Refining an antibody Fv against a bacterial acetyltransferase

The starting design is an antibody Fv lying across the strands and a neighbouring helix of [ribosomal protein bS18]-alanine N-acetyltransferase from unclassified Lachnospiraceae. Every structure and every change in binding described here is computed, not measured.

Target sequence: MSRTRKMTSEDLSQVVKLEKETFSQPWSEKGFEEALLREENCFIVIEDTEIYGYCGYYKVLDEAEVMNVCIRKDSRNRGLGRIMMEALIKEARDAKVSNMILEVRVSNASAIHLYEKLGFVSLGIRKDFYEMPREDAVIMQYLL

Starting design: VH: EVQLVESGGGLVQPGGSLRLSCAASGFESLYIAYHWVRQAPGKGLEWVGWILDRLNITDYADSVKGRFTISADTSKNTAYLQMNSLRAEDTAVYYCARPNGGFDYWGQGTLVTVSS VL: DIQMTQSPSSLSASVGDRVTITCRASQDVSSMLAWYQQKPGKAPKLLIYSASTLQSGVPSRFSGSGSGTDFTLTISSLQPEDFATYYCQQVLSSPFTFGQGTKVEIK

The two are predicted to dock like this:
Amino acid sequence: MSRTRKMTSEDLSQVVKLEKETFSQPWSEKGFEEALLREENCFIVIEDTEIYGYCGYYKVLDEAEVMNVCIRKDSRNRGLGRIMMEALIKEARDAKVSNMILEVRVSNASAIHLYEKLGFVSLGIRKDFYEMPREDAVIMQYLL
Amino acid sequence: EVQLVESGGGLVQPGGSLRLSCAASGFESLYIAYHWVRQAPGKGLEWVGWILDRLNITDYADSVKGRFTISADTSKNTAYLQMNSLRAEDTAVYYCARPNGGFDYWGQGTLVTVSS
Amino acid sequence: DIQMTQSPSSLSASVGDRVTITCRASQDVSSMLAWYQQKPGKAPKLLIYSASTLQSGVPSRFSGSGSGTDFTLTISSLQPEDFATYYCQQVLSSPFTFGQGTKVEIK
């Protein structure tokens, strides 16, 4: 049913729409296009008849910064976030990434719980990282 | 093996300054998070502040904000706690610790005594 | 700031007793809670993280439970080496506050 695959430029109209609806400082279509051109980066979608979510990472040396984790609001609580993140971690492992770092709103208990179950651990807090509303981020790390 | 070693503690007068070091070894990540925790004699644990090296992300407890500064030298895998305008209530054993779910590795601590 | 309140502040128990220590957070901290043991003159030692996950090398008589604001550390059968002070700590948001501690004395 739901499956993961690499994001392509053909996905970007749906992805940008979800990005704008989800994040206070959304990436533009051009931003995604540029990210997709870099071989070392990895972006995936989770889909069935339509795209239900996406995530990705930027790789610098052997470390990955997880970006833009999003599941469409009407598709949450179906285990899709776990499936998507497991796929991203597998991609990182295959690419010889040594650790992955992410930020998440301190109020986002469900995402924090998911990341903990996957093996991410909290390193600390980035104050006032998010806007609308202004909010701190938890910085979390997964060692591969 | 992962190790954290604090140094630089000693006796200092109120209003004085002191710099503590935390040397890390055995870490497998380019990003090292250092937390400072102190414990006054006979008292409980108090979080002081932290740094994520390479990104220089820091935060501090209100009790030390403006007086203490945390920095890191990534080439030496070492964090520093610069303590200025020291007060008697800053007297404590200072630990550095690594976050990994909780603080799973701690140094042995270094004693700072602020006394006239 | 998230305040962490431990109960009791001290207790005396016999070898073999079941000991329960509670920790209450002033705000929801999800499962982002750790428990530590500290013996005099030593650095704290991590026992439990993520509220209920036993740290490697820690005896199975230690267990943690709870989420949100109410947490419990249990020692199922107290041993002589468990004489120590125990701390909880929330690790969700800075300042990463500790509880005031619970001193456990062995009769």

Binder residues carry H: or L: for the heavy or light chain, and target residues have no prefix. Numbering is sequential along each chain. Each round mutates the best design so far, called the baseline.

At the outset, H:Trp50 covers Leu123, Gly124, Ile125 and Ile139, while H:His35 hydrogen bonds to the Leu123 backbone. CDR-H1 reaches Glu63 and Gln141, and L:Met32 rests on the helix at Ile112.

Round 1 makes H:L55Y and L:S30L, and the design is predicted to bind better than the baseline. In CDR-L1, L:Ser30 only grazed Ala109, whereas leucine settles against Ala109 and Ile112, a natural match for this nonpolar helix face. In CDR-H2, H:Tyr55 brushes Ile101 where leucine made no lasting contact. H:Trp50 also gains a hydrogen bond to the Ile125 backbone. Credit cannot be divided between the mutations, and both are kept.

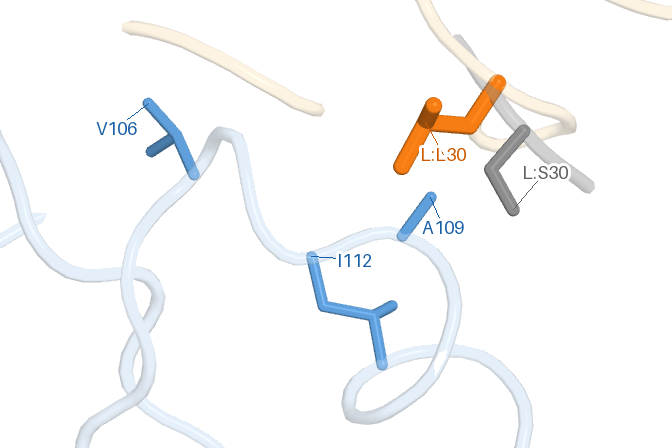
L:S30L beside Val106, Ala109 and Ile112, with the old side chain gray, the new one orange and target residues blue. These views use one predicted model apiece and draw its polar contacts as dashes; the discussion ignores those that don't recur across predictions.

Round 2 tries H:I32R and H:N100E, which the structural model says leave binding about the same. Neither isoleucine nor arginine at H:32 holds a contact here. In CDR-H3, H:Glu100 skims Val121, Gln141 and Leu143, where asparagine skimmed only Val121. Neither new charge finds a partner, and the baseline stays.

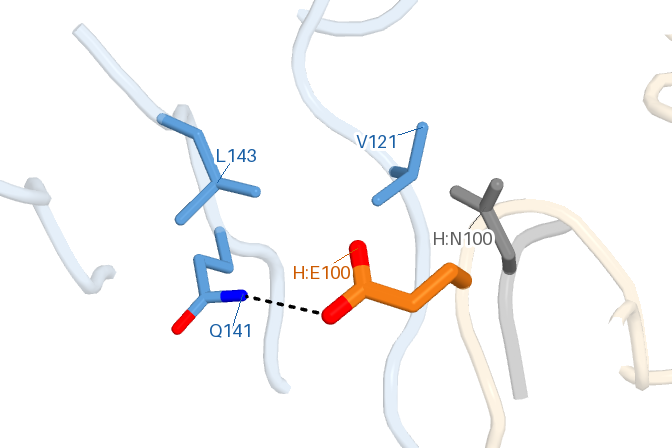
H:N100E near Val121, Gln141 and Leu143.

In round 3, with H:Y31G and H:P99V, the modelled binder plausibly binds worse. Glycine has no side chain to replace the packing of H:Tyr31 on Glu63 and Asn99. The pose shifts, H:Val99 meets Val121 instead of the Leu123 that proline touched, and H:Trp50 loses its hydrogen bond. Either mutation could be responsible, and both are dropped.

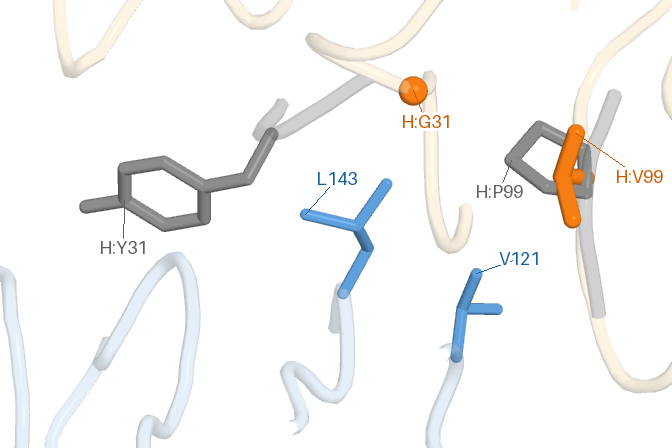
H:Y31G and H:P99V near Val121 and Leu143, with the old binder laid onto the new pose.

With H:S29F and H:Y31I in round 4, the binder is expected to grip about the same. Phenylalanine lies against Leu143, which serine hardly reached, but isoleucine gives up the tyrosine's contacts with Glu63 and Asn99. Gain and loss may cancel within CDR-H1. The baseline is unchanged.

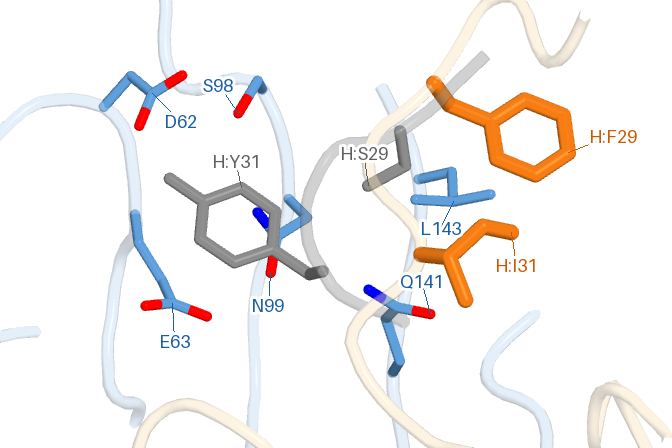
H:S29F and H:Y31I among Asp62, Glu63, Ser98, Asn99, Gln141 and Leu143.

After H:P99V and L:M32W in round 5, predicted binding is far weaker. The model cannot place the binder reliably, so there are no new contacts to read. L:Met32 sat loosely among Ile112, Glu116, Ser122 and Val138, and a rigid indole may be too large for that space, though it is not tested alone. Both mutations are discarded.

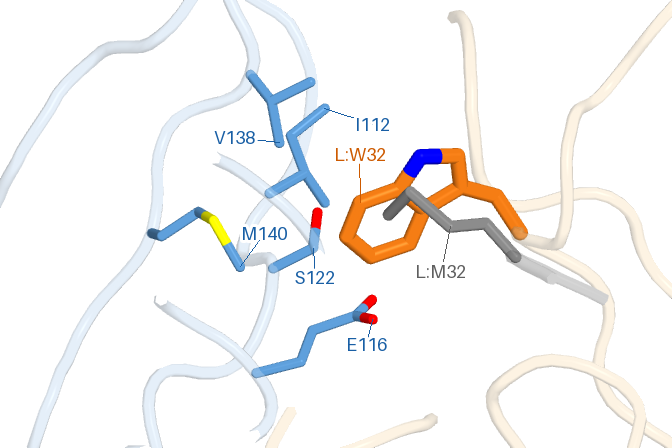
L:M32W with Ile112, Glu116, Ser122, Val138 and Met140.

Round 6 combines H:I32R, L:M32L and L:V91F, and outperforms the baseline in the prediction. This time H:Arg32 forms a salt bridge with Glu63, where isoleucine touched nothing. L:Leu32 turns methionine's glancing contact with Ile112 into real packing. In CDR-L3, L:Phe91 covers Ser122 and Leu123, while valine only approached Ser122. H:Gly101 also gains a backbone-to-backbone hydrogen bond with Ser122. A closer fit along the helix and strand may explain the gain, and all three mutations carry forward.

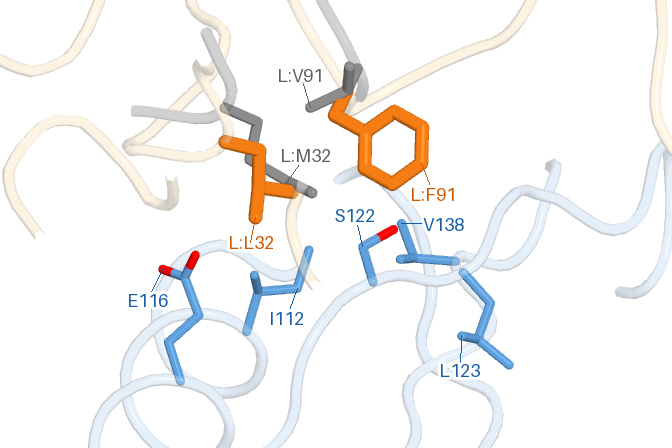
L:M32L and L:V91F beside Ile112, Glu116, Ser122, Leu123 and Val138.

Round 7 introduces H:L30S and L:F96L, and the design is computed to bind better than the baseline. H:Leu30 had no stable contact, and serine now sits lightly by Asp62, Glu63, Ser98 and Asn99, polar surroundings that suit a hydroxyl. Yet L:Leu96 gives up most of phenylalanine's packing on Gly124 and Ile125, so the contacts do not readily explain the improvement. Both mutations are kept.

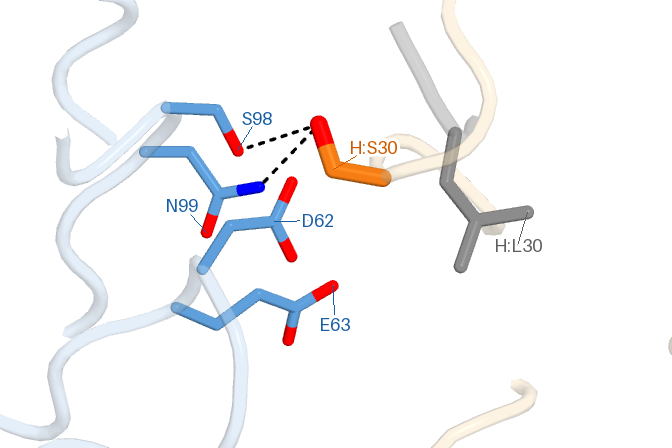
H:L30S near Asp62, Glu63, Ser98 and Asn99.

Round 8 applies H:R54S, H:Y55L and H:G101Y, which decrease binding according to the model. In the baseline, H:Arg54 lies on Val60 and forms a salt bridge with Glu63, while H:Tyr55 hydrogen bonds to Glu63 and leans on Glu65 and Ile101. Serine and leucine keep none of this. H:Tyr101 reaches Val121 but loses glycine's backbone bond to Ser122. Shedding these polar contacts together is a plausible cause, and the baseline stands.

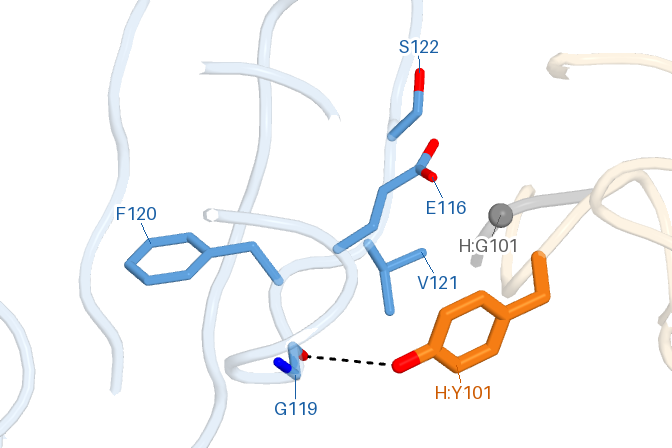
H:G101Y beside Glu116, Gly119, Phe120, Val121 and Ser122.

With H:P99V and H:N100E in round 9, the predicted complex plausibly holds as well as before. Valine takes over proline's contact with Leu123, and H:100 moves from Val121 to Leu143. L:Leu32 gains Val138, while H:Gly101 loses its bond to Ser122. This looks like an even trade, and neither mutation is adopted.

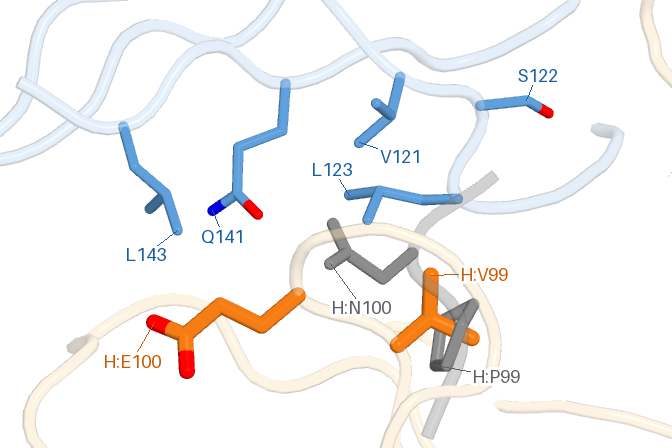
H:P99V and H:N100E with Val121, Ser122, Leu123, Gln141 and Leu143.

Round 10 brings H:Y31I and H:R54E, and the modelled grip is about the same. Isoleucine loses the tyrosine's packing, now on Leu123 and Gln141. Glutamate replaces the salt bridge to Glu63 with a nearby like charge, which would ordinarily repel. L:Leu30 regains Ile112, but the contacts do not fully explain this tolerance. The baseline is retained.

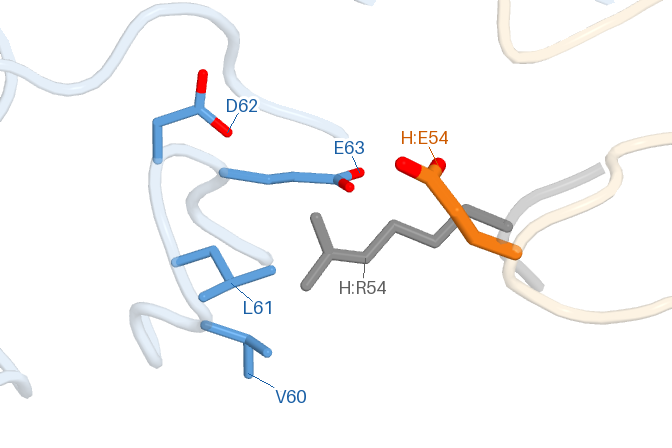
H:R54E next to Val60, Leu61, Asp62 and Glu63.

After H:P99V and H:F103L in round 11, the binder likely binds tighter, by the model's estimate. H:Val99 sits on Leu123 as proline did, and H:103 makes no steady target contact as either residue. The gains appear in CDR-L1: L:Leu30 meets Ile112, L:Ser31 hydrogen bonds to Glu116, and L:Leu32 reaches Val138. The CDR-H3 changes may act indirectly, by adjusting how the two domains sit together. Both enter the baseline, although valine's mixed history suggests its value depends on context.

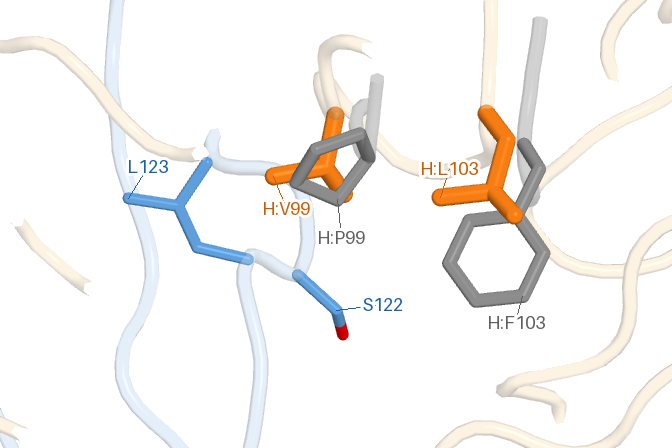
H:P99V and H:F103L with Ser122 and Leu123.

Round 12 tests H:L52F and H:G101F, and is predicted to underperform the baseline. H:Phe52 adds Ile101 and Leu123 to leucine's contact with Ile139, and H:Phe101 lies against Val121 and Leu143. However, the backbone bond to Ser122 goes, as does the bond from L:Ser31 to Glu116. Extra nonpolar contact apparently fails to compensate, and both mutations are set aside.

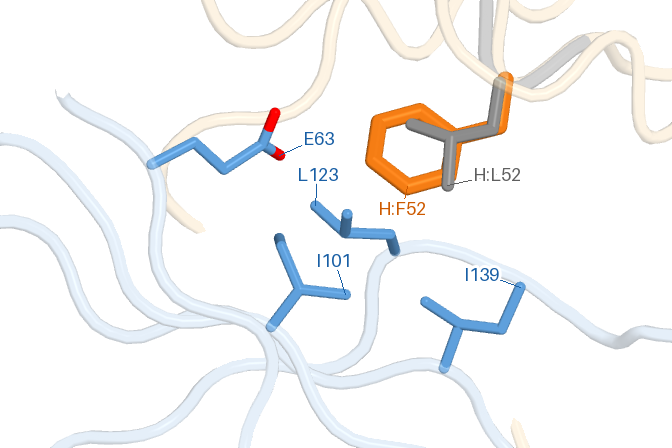
H:L52F among Glu63, Ile101, Leu123 and Ile139.

Round 13 makes the reversions H:S30L and H:Y55L, and the design is expected to bind about as well as the baseline. H:30 exchanges a hydrogen bond to Asp62 for packing and a backbone hydrogen bond at Glu63. H:55 loses its hydrogen bond and most of its contact with Glu65. The acidic patch seems to accept more than one arrangement, and the baseline stays.

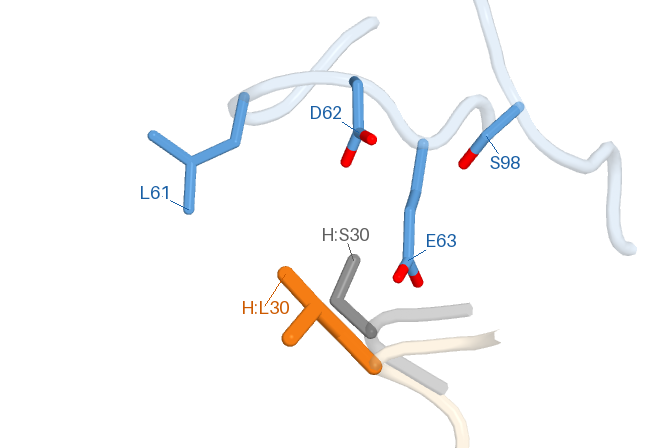
H:S30L near Leu61, Asp62, Glu63 and Ser98.

Round 14 pairs H:G101L with L:L32V, and computed binding decreases. H:Leu101 scarcely reaches Val121 and forfeits glycine's bond to Ser122. The shorter L:Val32 loosens its hold on Ile112 and leaves Val138, while L:Ser31 loses Glu116. Either change could account for the decline, and neither is kept.

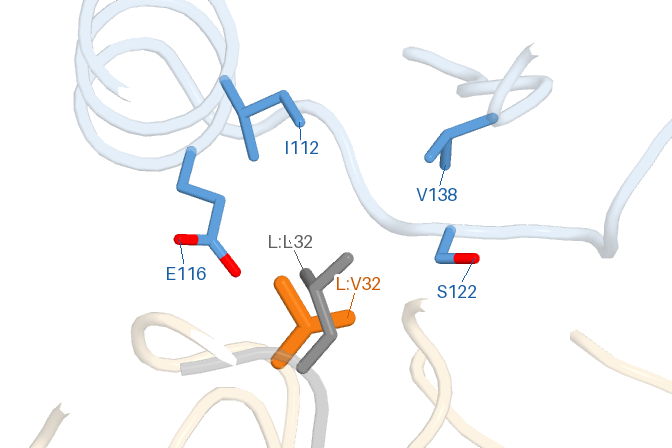
L:L32V with Ile112, Glu116, Ser122 and Val138.

The best design overall comes from round 11, with a confidently modelled interface and far better predicted binding than the start. It carries H:L30S, H:I32R, H:L55Y, H:P99V, H:F103L, L:S30L, L:M32L, L:V91F and L:F96L.

Final design: VH: EVQLVESGGGLVQPGGSLRLSCAASGFESSYRAYHWVRQAPGKGLEWVGWILDRYNITDYADSVKGRFTISADTSKNTAYLQMNSLRAEDTAVYYCARVNGGLDYWGQGTLVTVSS VL: DIQMTQSPSSLSASVGDRVTITCRASQDVLSLLAWYQQKPGKAPKLLIYSASTLQSGVPSRFSGSGSGTDFTLTISSLQPEDFATYYCQQFLSSPLTFGQGTKVEIK

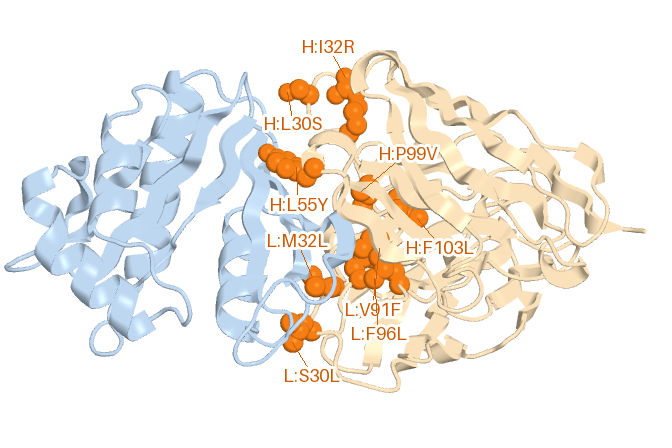
The whole final complex, with the target pale blue, the binder pale orange and side chains that differ from the start as orange spheres.

For this target, the predictions favor covering the strand from Val121 to Ile125 while satisfying its backbone. H:Trp50 and H:His35 do this throughout the final interface's core, though neither was varied, with L:Phe91 and H:Val99 packing alongside. Glycine is favored at H:101, where it bonds to Ser122: every design with a bulky replacement is predicted to bind worse, always with other mutations present.

On the helix, the predictions favor leucines at L:30 and L:32 against Ala109 and Ile112, with L:Ser31 bonding to Glu116. Tryptophan and valine at L:32 appear only in poorer designs, suggesting that size matters there. The acidic patch of Asp62, Glu63 and Glu65 suits hydrogen-bond donors such as H:Ser30, H:Arg54 and H:Tyr55, though each can be replaced in some setting. The predictions argue against stripping several polar contacts at once, or adding bulk at the expense of hydrogen bonds.